User: The lone aromatic residue in this site is a tyrosine on a strand of the target, a DNA polymerase III delta N-terminal domain-containing protein from Pseudomonadota.

The target sequence is: MINKDISNELIPGQLIVGEKLYAEAIDIILASAQRELLIFDQDLSYGDFASKQKYELLRAFLNKSPSNQLTIILQGTDFFQNKCPRLLNLLTTYGHKMTVYETNETAKHAKDCFILADDQNYIRRIHIDQARFRYGLNDLATASLLNTRFKELLDATKEAITIGKLGL

The starting minibinder, 93 residues long, is: SSSLENKELSPAEKKALFAEFLKENPKIKKLYKLVETGEEELVKDGSEKGKLKRNIRVLLRIIKDGLKKKTISTIALVVFMREAARLQRVIER

A model of the two together, with the target as the first chain:
């Protein structure tokens, strides 16, 4: 009998296991975004965020419309700053529509990761230590909960990360 | 990927690519007819296969709207066509 409660296949709405499947599901959610991408992550070291594939999906999103917004909240920024040169290039190029924050002390206990596209499409990794996640398209109930959580996390951030080339 | 060029296709080339995808995937093309008519929300099938078909229709709606509005990138189009085909193969097992 095949166990349907935990999936080794990328099936929407199901609890899925696997780092490769997690990175693939992120591609689906990033590709789905039309206006707004919200990313909460520990440090972007899982999910293949440093890859050319993720860069191209995020760049395409940022180029889609002048009003598109990408907001990223990280528990730690070292991997982003030291191992994600393509994403740093995006921040340099799209600095007025792409923002990266680090959490302050009130949020450091959070161990989940999630991406929310357009208040309707999501992926959520339950805990950083295990590649267990769900994803869904057009799931307004889950999206509403994650939107609320993202706003709470945003209130618990330090100043946005800046790249030293920007003079204001 | 090893076989894909990173060149952004024209809107006409994207439409042609998607049309060829539908031609090669007749069961997905059948689901696409519901998306074209706006009737996908009238289908109520809560079975596991029905849920997978609903997800394929959501992907197809995103493609349709993106091609019409010229807002879908080549990479996003390819990601969605691949995912729709994968879900259809899951249905057919």
């Amino acid at each position: 009998m095949i166990n349907k409660d935990i999936s080794n296949e990328l099936i929407p709405g199901q609890l899925i296991v696997g780092e490769k499947l997690y990175a693939e599901a992120i591609d689906i959610i990033l590709a789905s975004a039309q206006r707004e991408l919200l990313i909460f992550d520990q440090d972007l070291s899982y999910g293949d965020f440093a890859s050319k594939q993720k860069y191209e999906l995020l760049r395409a999103f940022l180029n889609k419309s002048p009003s598109n917004q990408l907001t990223i909240i990280l528990q730690g920024t070292d991997f982003f700053q030291n191992k994600c040169p393509r994403l740093l290039n995006l921040l340099t190029t799209y600095g007025h529509k792409m923002t990266v924050y680090e959490t302050n002390e009130t949020a450091k206990h959070a161990k989940d990761c999630f991406i929310l596209a357009d208040d309707q499409n999501y992926i959520r990794r339950i805990h950083i230590d295990q590649a267990r996640f769900r994803y869904g398209l057009n799931d307004l109930a889950t999206a509403s909960l994650l939107n609320t959580r993202f706003k709470e996390l945003l209130d618990a951030t330090k100043e946005a990360i800046t790249i030293g080339k920007l003079g204001l | 990927s090893s076989s894909l060029e990173n060149k952004e296709l024209s809107p006409a080339e994207k439409k042609a690519l998607f049309a060829e995808f539908l031609k090669e995937n007749p069961k997905i093309k059948k689901l696409y007819k519901l998306v074209e008519t706006g009737e996908e929300e009238l289908v109520k099938d809560g079975s596991e296969k029905g849920k997978l078909k609903r997800n394929i229709r959501v992907l197809l709606r995103i493609i349709k709207d993106g091609l019409k509005k010229k807002t879908i990138s080549t990479i996003a189009l390819v990601v969605f066509m691949r995912e729709a085909a994968r879900l259809q193969r899951v249905i057919e097992r």

How do they meet?

Advisor: Every structure and outcome here is a computed prediction, not a measurement. The binder's fourth helix lays I75, A76, V79 and F80 against target helices, around I28, A31 and L57, while its E83 hydrogen-bonds to that tyrosine, Y135. From the third helix, N55 meets target P12, and V58 and L59 meet target L137. Each step edits the binder and is compared with the incumbent, the best design so far.

User: Give a verdict on T71W with V79K: tighter, looser, or same binding?

Advisor: Much looser, by prediction. In the incumbent, loop residue T71 rests on target K64, and V79 sits against target D27, I28 and A31. The variant has no reliable placement. Burying a lysine's charge where valine fits is a plausible cause, but the two edits cannot be separated.

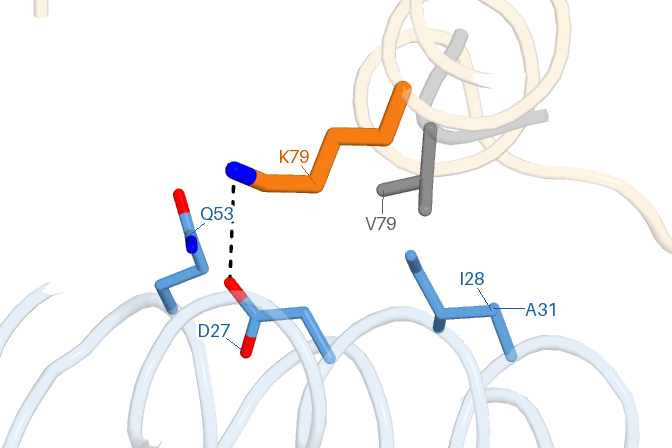
V79K is shown near target D27, I28, A31 and Q53, with the old side chain gray, the new one orange and target residues blue. Here and below, any dashes link polar atoms that lie close in one sampled model; some don't hold up in repeat predictions, and the text doesn't count them.

User: What verdict would you give A76W for binding the target?

Advisor: Unfavourable; predicted binding falls sharply. A76, on the fourth helix, lies against target A31, and with tryptophan there the binder finds no convincing pose. Two facing alanines let helices approach closely, which probably leaves no room for an indole ring.

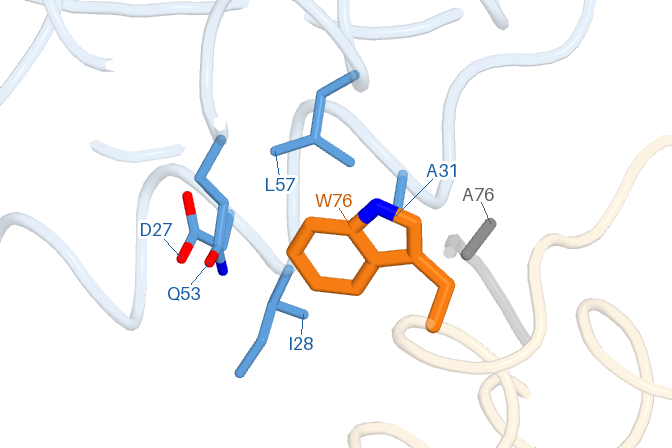
A76W is shown with target D27, I28, A31, Q53 and L57.

User: Quick sanity check on I75K: gain, loss, or wash?

Advisor: A large predicted loss. Isoleucine packs against target E56 and L57. Lysine keeps E56 and hydrogen-bonds to target Q53, but leaves L57. Elsewhere, binder R86 trades its hydrogen bond to the target L10 backbone for a salt bridge with target E24, and binder L87 reaches target P12. The new contacts apparently cannot replace hydrophobic packing on the leucine.

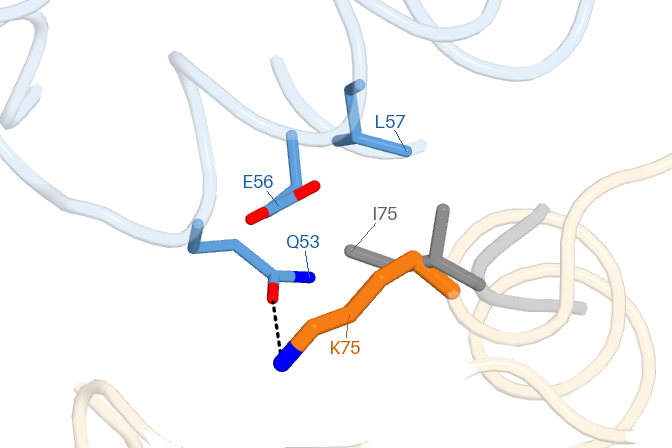
I75K is shown with target Q53, E56 and L57.

User: Is binding preserved, improved, or reduced following K27L?

Advisor: Preserved, as modelled. This position is on the binder's second helix, where neither lysine nor leucine keeps a contact with the target, which likely explains the indifference. The starting design remains the incumbent.

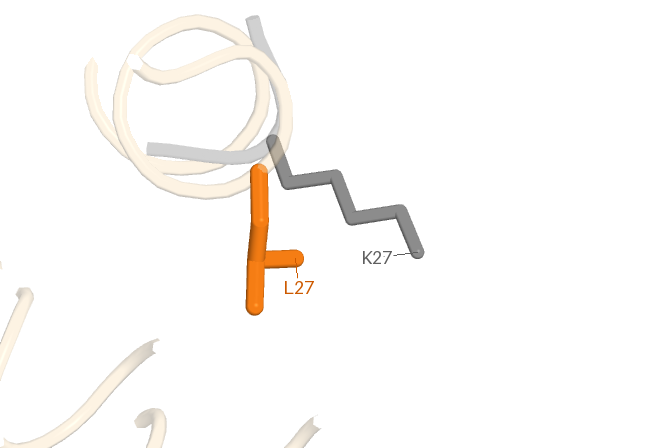
K27L is shown with no target residue close enough to draw.

User: Does T71M make binding tighter, looser, or the same?

Advisor: About the same in the prediction. Methionine leans on target K64 just as threonine does. The longer, greasier side chain finds no additional partner, and the edit is not kept.

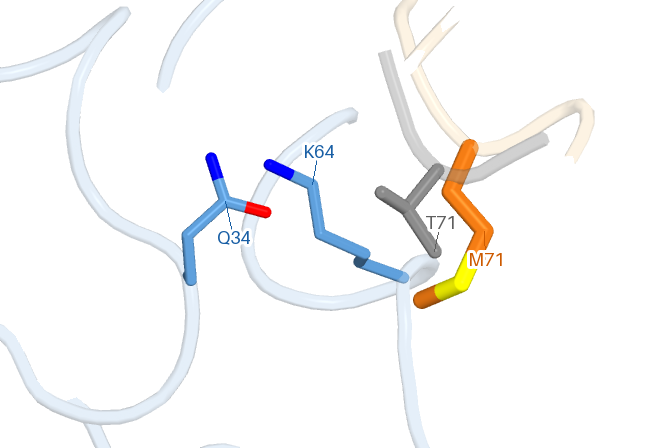
T71M is shown with target Q34 and K64.

User: What is your verdict on V58A?

Advisor: Neutral; computed binding is flat. Valine rests against target L137, whereas alanine only grazes L137 and N138. Trimming that contact costs little, suggesting that valine contributes little here. The incumbent stands.

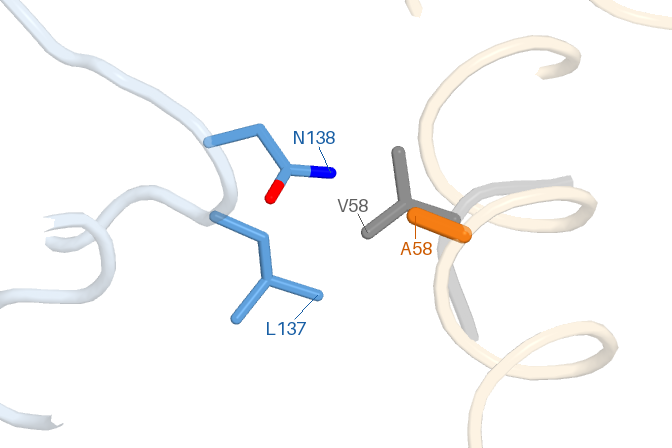
V58A is shown with target L137 and N138.

User: E36L together with N55Q: gain, loss, or wash?

Advisor: A heavy loss in predicted binding. Binder position 36, on the second helix, has no lasting target contact in either form, and Q55 still meets target P12 as asparagine does. However, the binder shifts, and its R86 loses both its packing and its backbone hydrogen bond with target L10. The local contacts do not explain the shift or show which edit causes it.

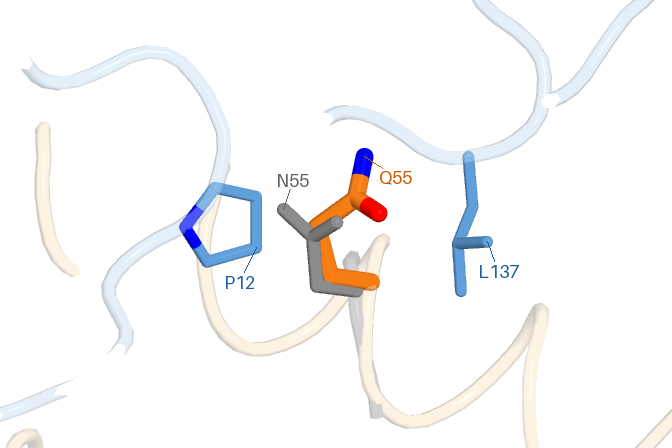
N55Q is shown with target P12 and L137.

User: Is binding preserved, improved, or reduced following V58F and I62T?

Advisor: Greatly improved, by prediction, and this variant becomes the incumbent. Where valine reaches only target L137, phenylalanine spreads across Q120, N121, L137 and N138. Binder position 62, also on the third helix, just brushes target Q34 before and after, while binder L87 gains packing on target P12. A broad ring can cover both a leucine and neighbouring amide side chains, so the contacts point toward F58, although no step isolates it from T62.

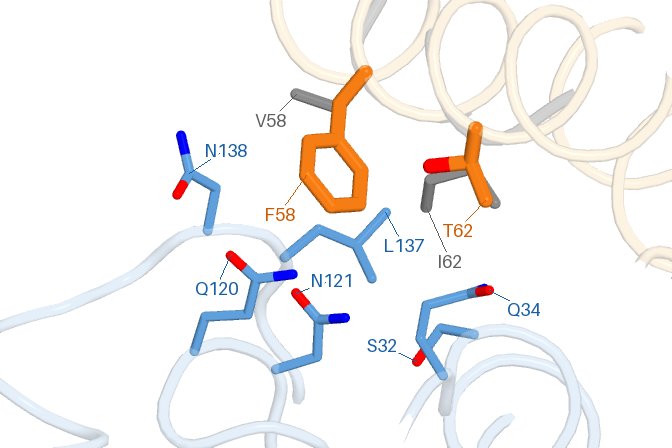
V58F and I62T are shown with target S32, Q34, Q120, N121, L137 and N138.

User: Give a verdict on S73L: tighter, looser, or same?

Advisor: Far looser than the new incumbent, as computed. S73 sits in the loop before the fourth helix and only skims target A60, yet the leucine variant has no dependable pose. So slight a contact does not explain the result. Leucine may crowd the target, or serine may help start the helix, as it often does in proteins.

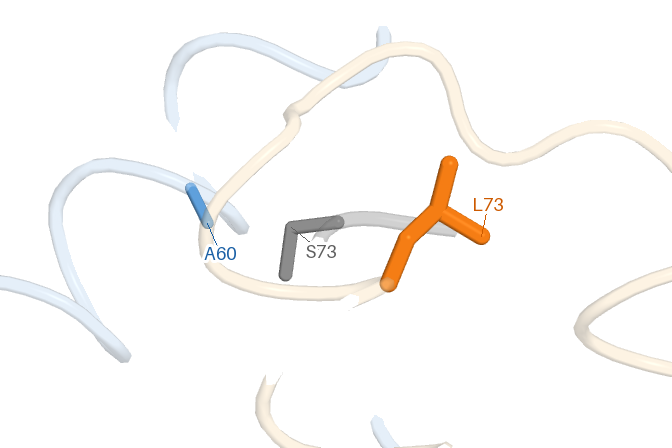
S73L is shown near target A60, with the variant laid onto the earlier design's pose.

User: How would you judge T71E?

Advisor: Neutral; expected binding stays level. Glutamate keeps the packing on target K64 and adds a salt bridge to target R35. An ion pair at an exposed loop competes with water, which may be why it brings no clear benefit. The incumbent keeps threonine.

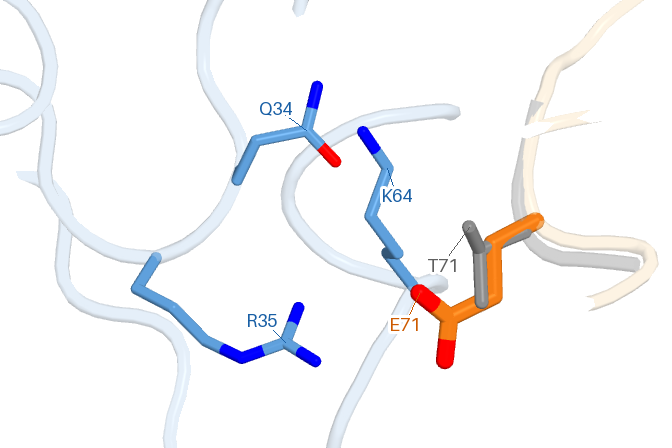
T71E is shown with target Q34, R35 and K64.

User: Quick check on I75K with F80S: gain, loss, or wash?

Advisor: A large modelled loss. In the incumbent, I75 lies on target Q53 and L57, and F80 covers target A31 and S32. In the variant the binder shifts, K75 lands on target I11, and S80 holds no consistent contact. Removing two hydrophobic side chains probably undermines this face of the helix. I75K is already harmful alone in the starting design, so the share due to F80S is unknown.

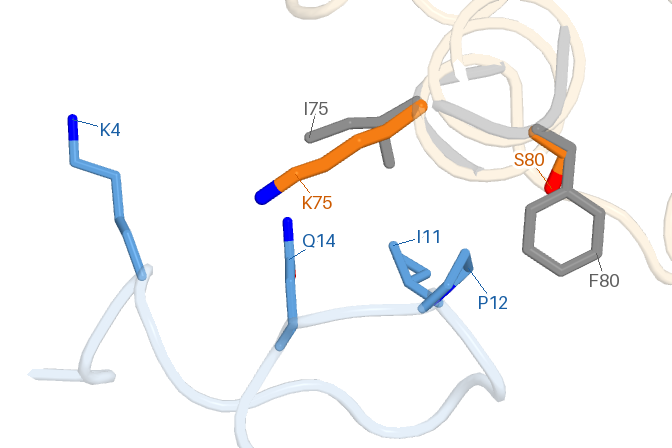
I75K and F80S are shown with target K4, I11, P12 and Q14, with the old binder laid onto the new pose.

User: Do N55Y and V79F preserve, improve, or reduce binding?

Advisor: They greatly reduce predicted binding. Y55 retains target P12 and adds L137. F79 keeps target D27 but exchanges I28 and A31 for Q53 and L57. The ring may be too large for the valine's seat, though either edit could be responsible. Reaching additional residues does not guarantee a better fit.

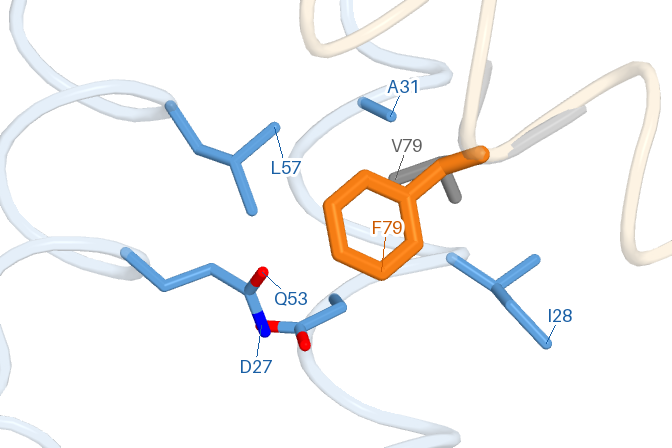
V79F is shown with target D27, I28, A31, Q53 and L57.

User: R54L plus T71D: tighter, looser, or same binding?

Advisor: Much the same, by prediction. Binder position 54, on the third helix, has no stable target partner as arginine or leucine. D71 still packs on target K64 and adds a salt bridge and a backbone hydrogen bond to it. As with glutamate, extra polar contacts from this loop seem to count for little, and neither edit is carried forward.

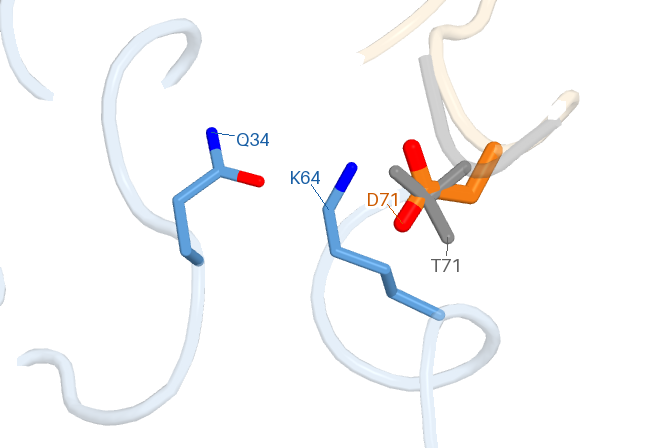
T71D is shown with target Q34 and K64.

User: What verdict would you give F80L?

Advisor: Favourable; predicted binding goes up, and L80 joins F58 and T62 in the incumbent. Leucine covers the same target residues as phenylalanine, A31 and S32, so the contacts alone do not explain the gain. A smaller, still hydrophobic side chain may settle more easily against this closely approaching helix.

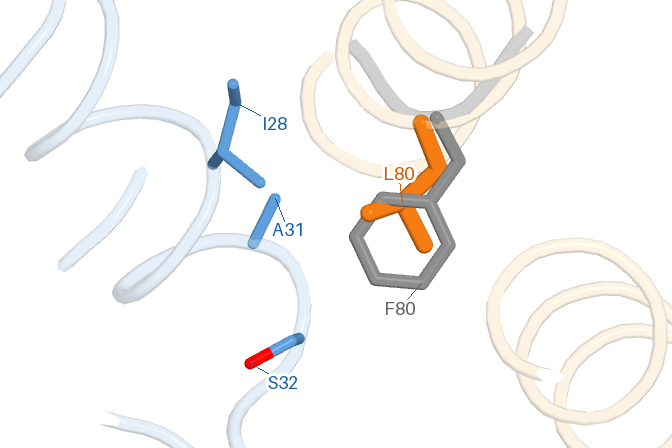
F80L is shown with target I28, A31 and S32.

User: Is E83Q a gain, a loss, or a wash?

Advisor: A predicted wash, so E83 stays. Glutamine preserves the packing on target I28 and the hydrogen bond to target Y135. It adds a hydrogen bond to the target L10 backbone, while binder L80 loses touch with target S32. The negative charge appears dispensable when a similarly shaped side chain can still bond to the tyrosine.

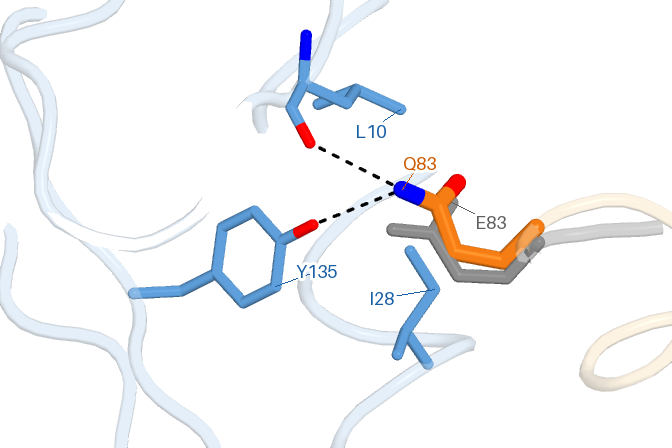
E83Q is shown with target L10, I28 and Y135.

User: Is binding preserved, improved, or reduced following L87K?

Advisor: Severely reduced, as modelled. L87, on the fourth helix, rests on target P12. With lysine the binder adopts a different pose, in which K87 scarcely reaches target N138. Proline's ring offers a nonpolar surface, which probably suits leucine much better than a charged side chain.

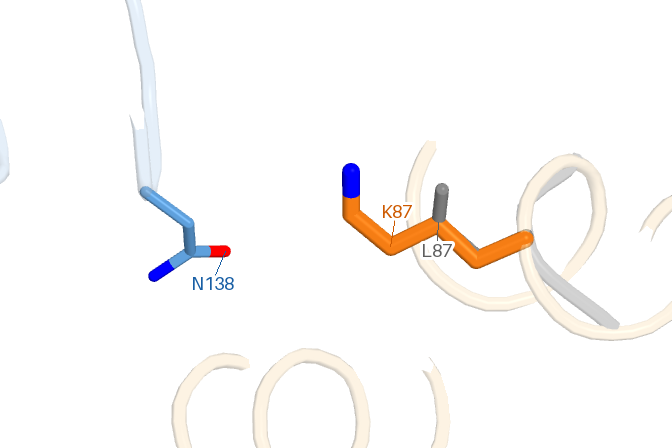
L87K is shown near target N138, with the old binder laid onto the new pose.

User: Give a verdict on A76Y with V79W: tighter, looser, or same?

Advisor: Far looser in the prediction. A76 and V79 both sit against target A31, with V79 also touching D27 and I28, and the variant cannot be placed with confidence. This step does not separate the edits, but crowding would fit the other variants with aromatic rings at either position.

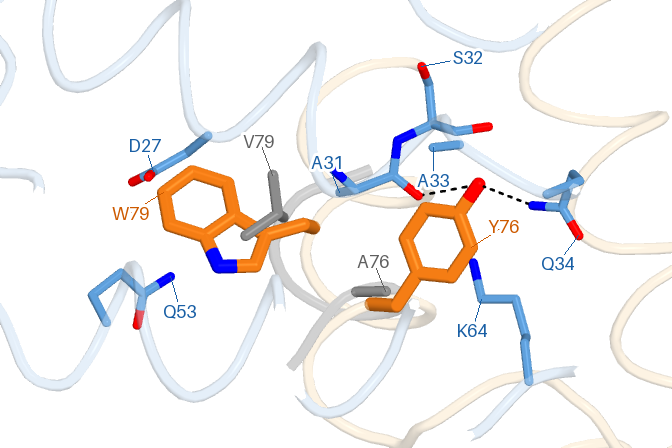
A76Y and V79W are shown with target D27, A31, S32, A33, Q34, Q53 and K64.

User: Which design comes out best, and what does this target want from a binder?

Advisor: The best design carries V58F, I62T and F80L. Its predicted binding is far better than that of the start, and its interface is modelled with confidence.

Its sequence is: SSSLENKELSPAEKKALFAEFLKENPKIKKLYKLVETGEEELVKDGSEKGKLKRNIRFLLRTIKDGLKKKTISTIALVVLMREAARLQRVIER

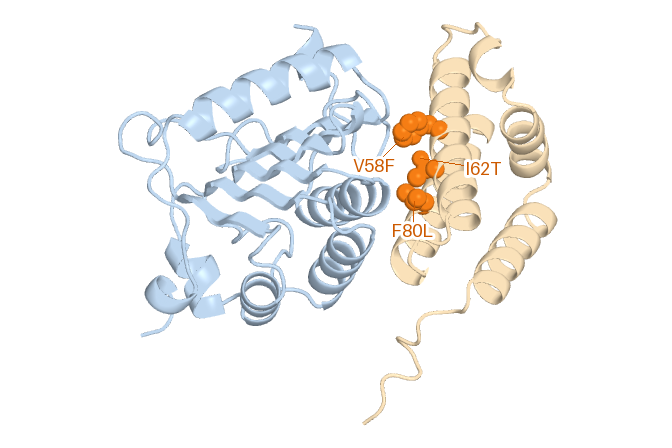
The whole final complex is shown with the target pale blue, the binder pale orange and the side chains that differ from the start as orange spheres.

The predictions favour a closely fitting hydrophobic face on the binder's fourth helix. That means isoleucine at 75 against target L57, small alanine and valine at 76 and 79 around target A31, leucine in preference to phenylalanine at 80, and leucine at 87 on target P12. Position 83 supplies a hydrogen bond to target Y135, from either glutamate or glutamine. On the third helix, they favour phenylalanine at 58 over the target patch around L137, seen only together with T62.

Binder N55, L59, R86 and R93 complete the interface at target P12, L137, L10 and E9 respectively, though none is varied alone. Extra salt bridges from loop position 71 offer no clear predicted benefit. The predictions argue against lysine at 75 or 87, tryptophan at 76 and leucine at 73 and, on the evidence of paired edits only, against charge or bulk at 79 and larger side chains at 55.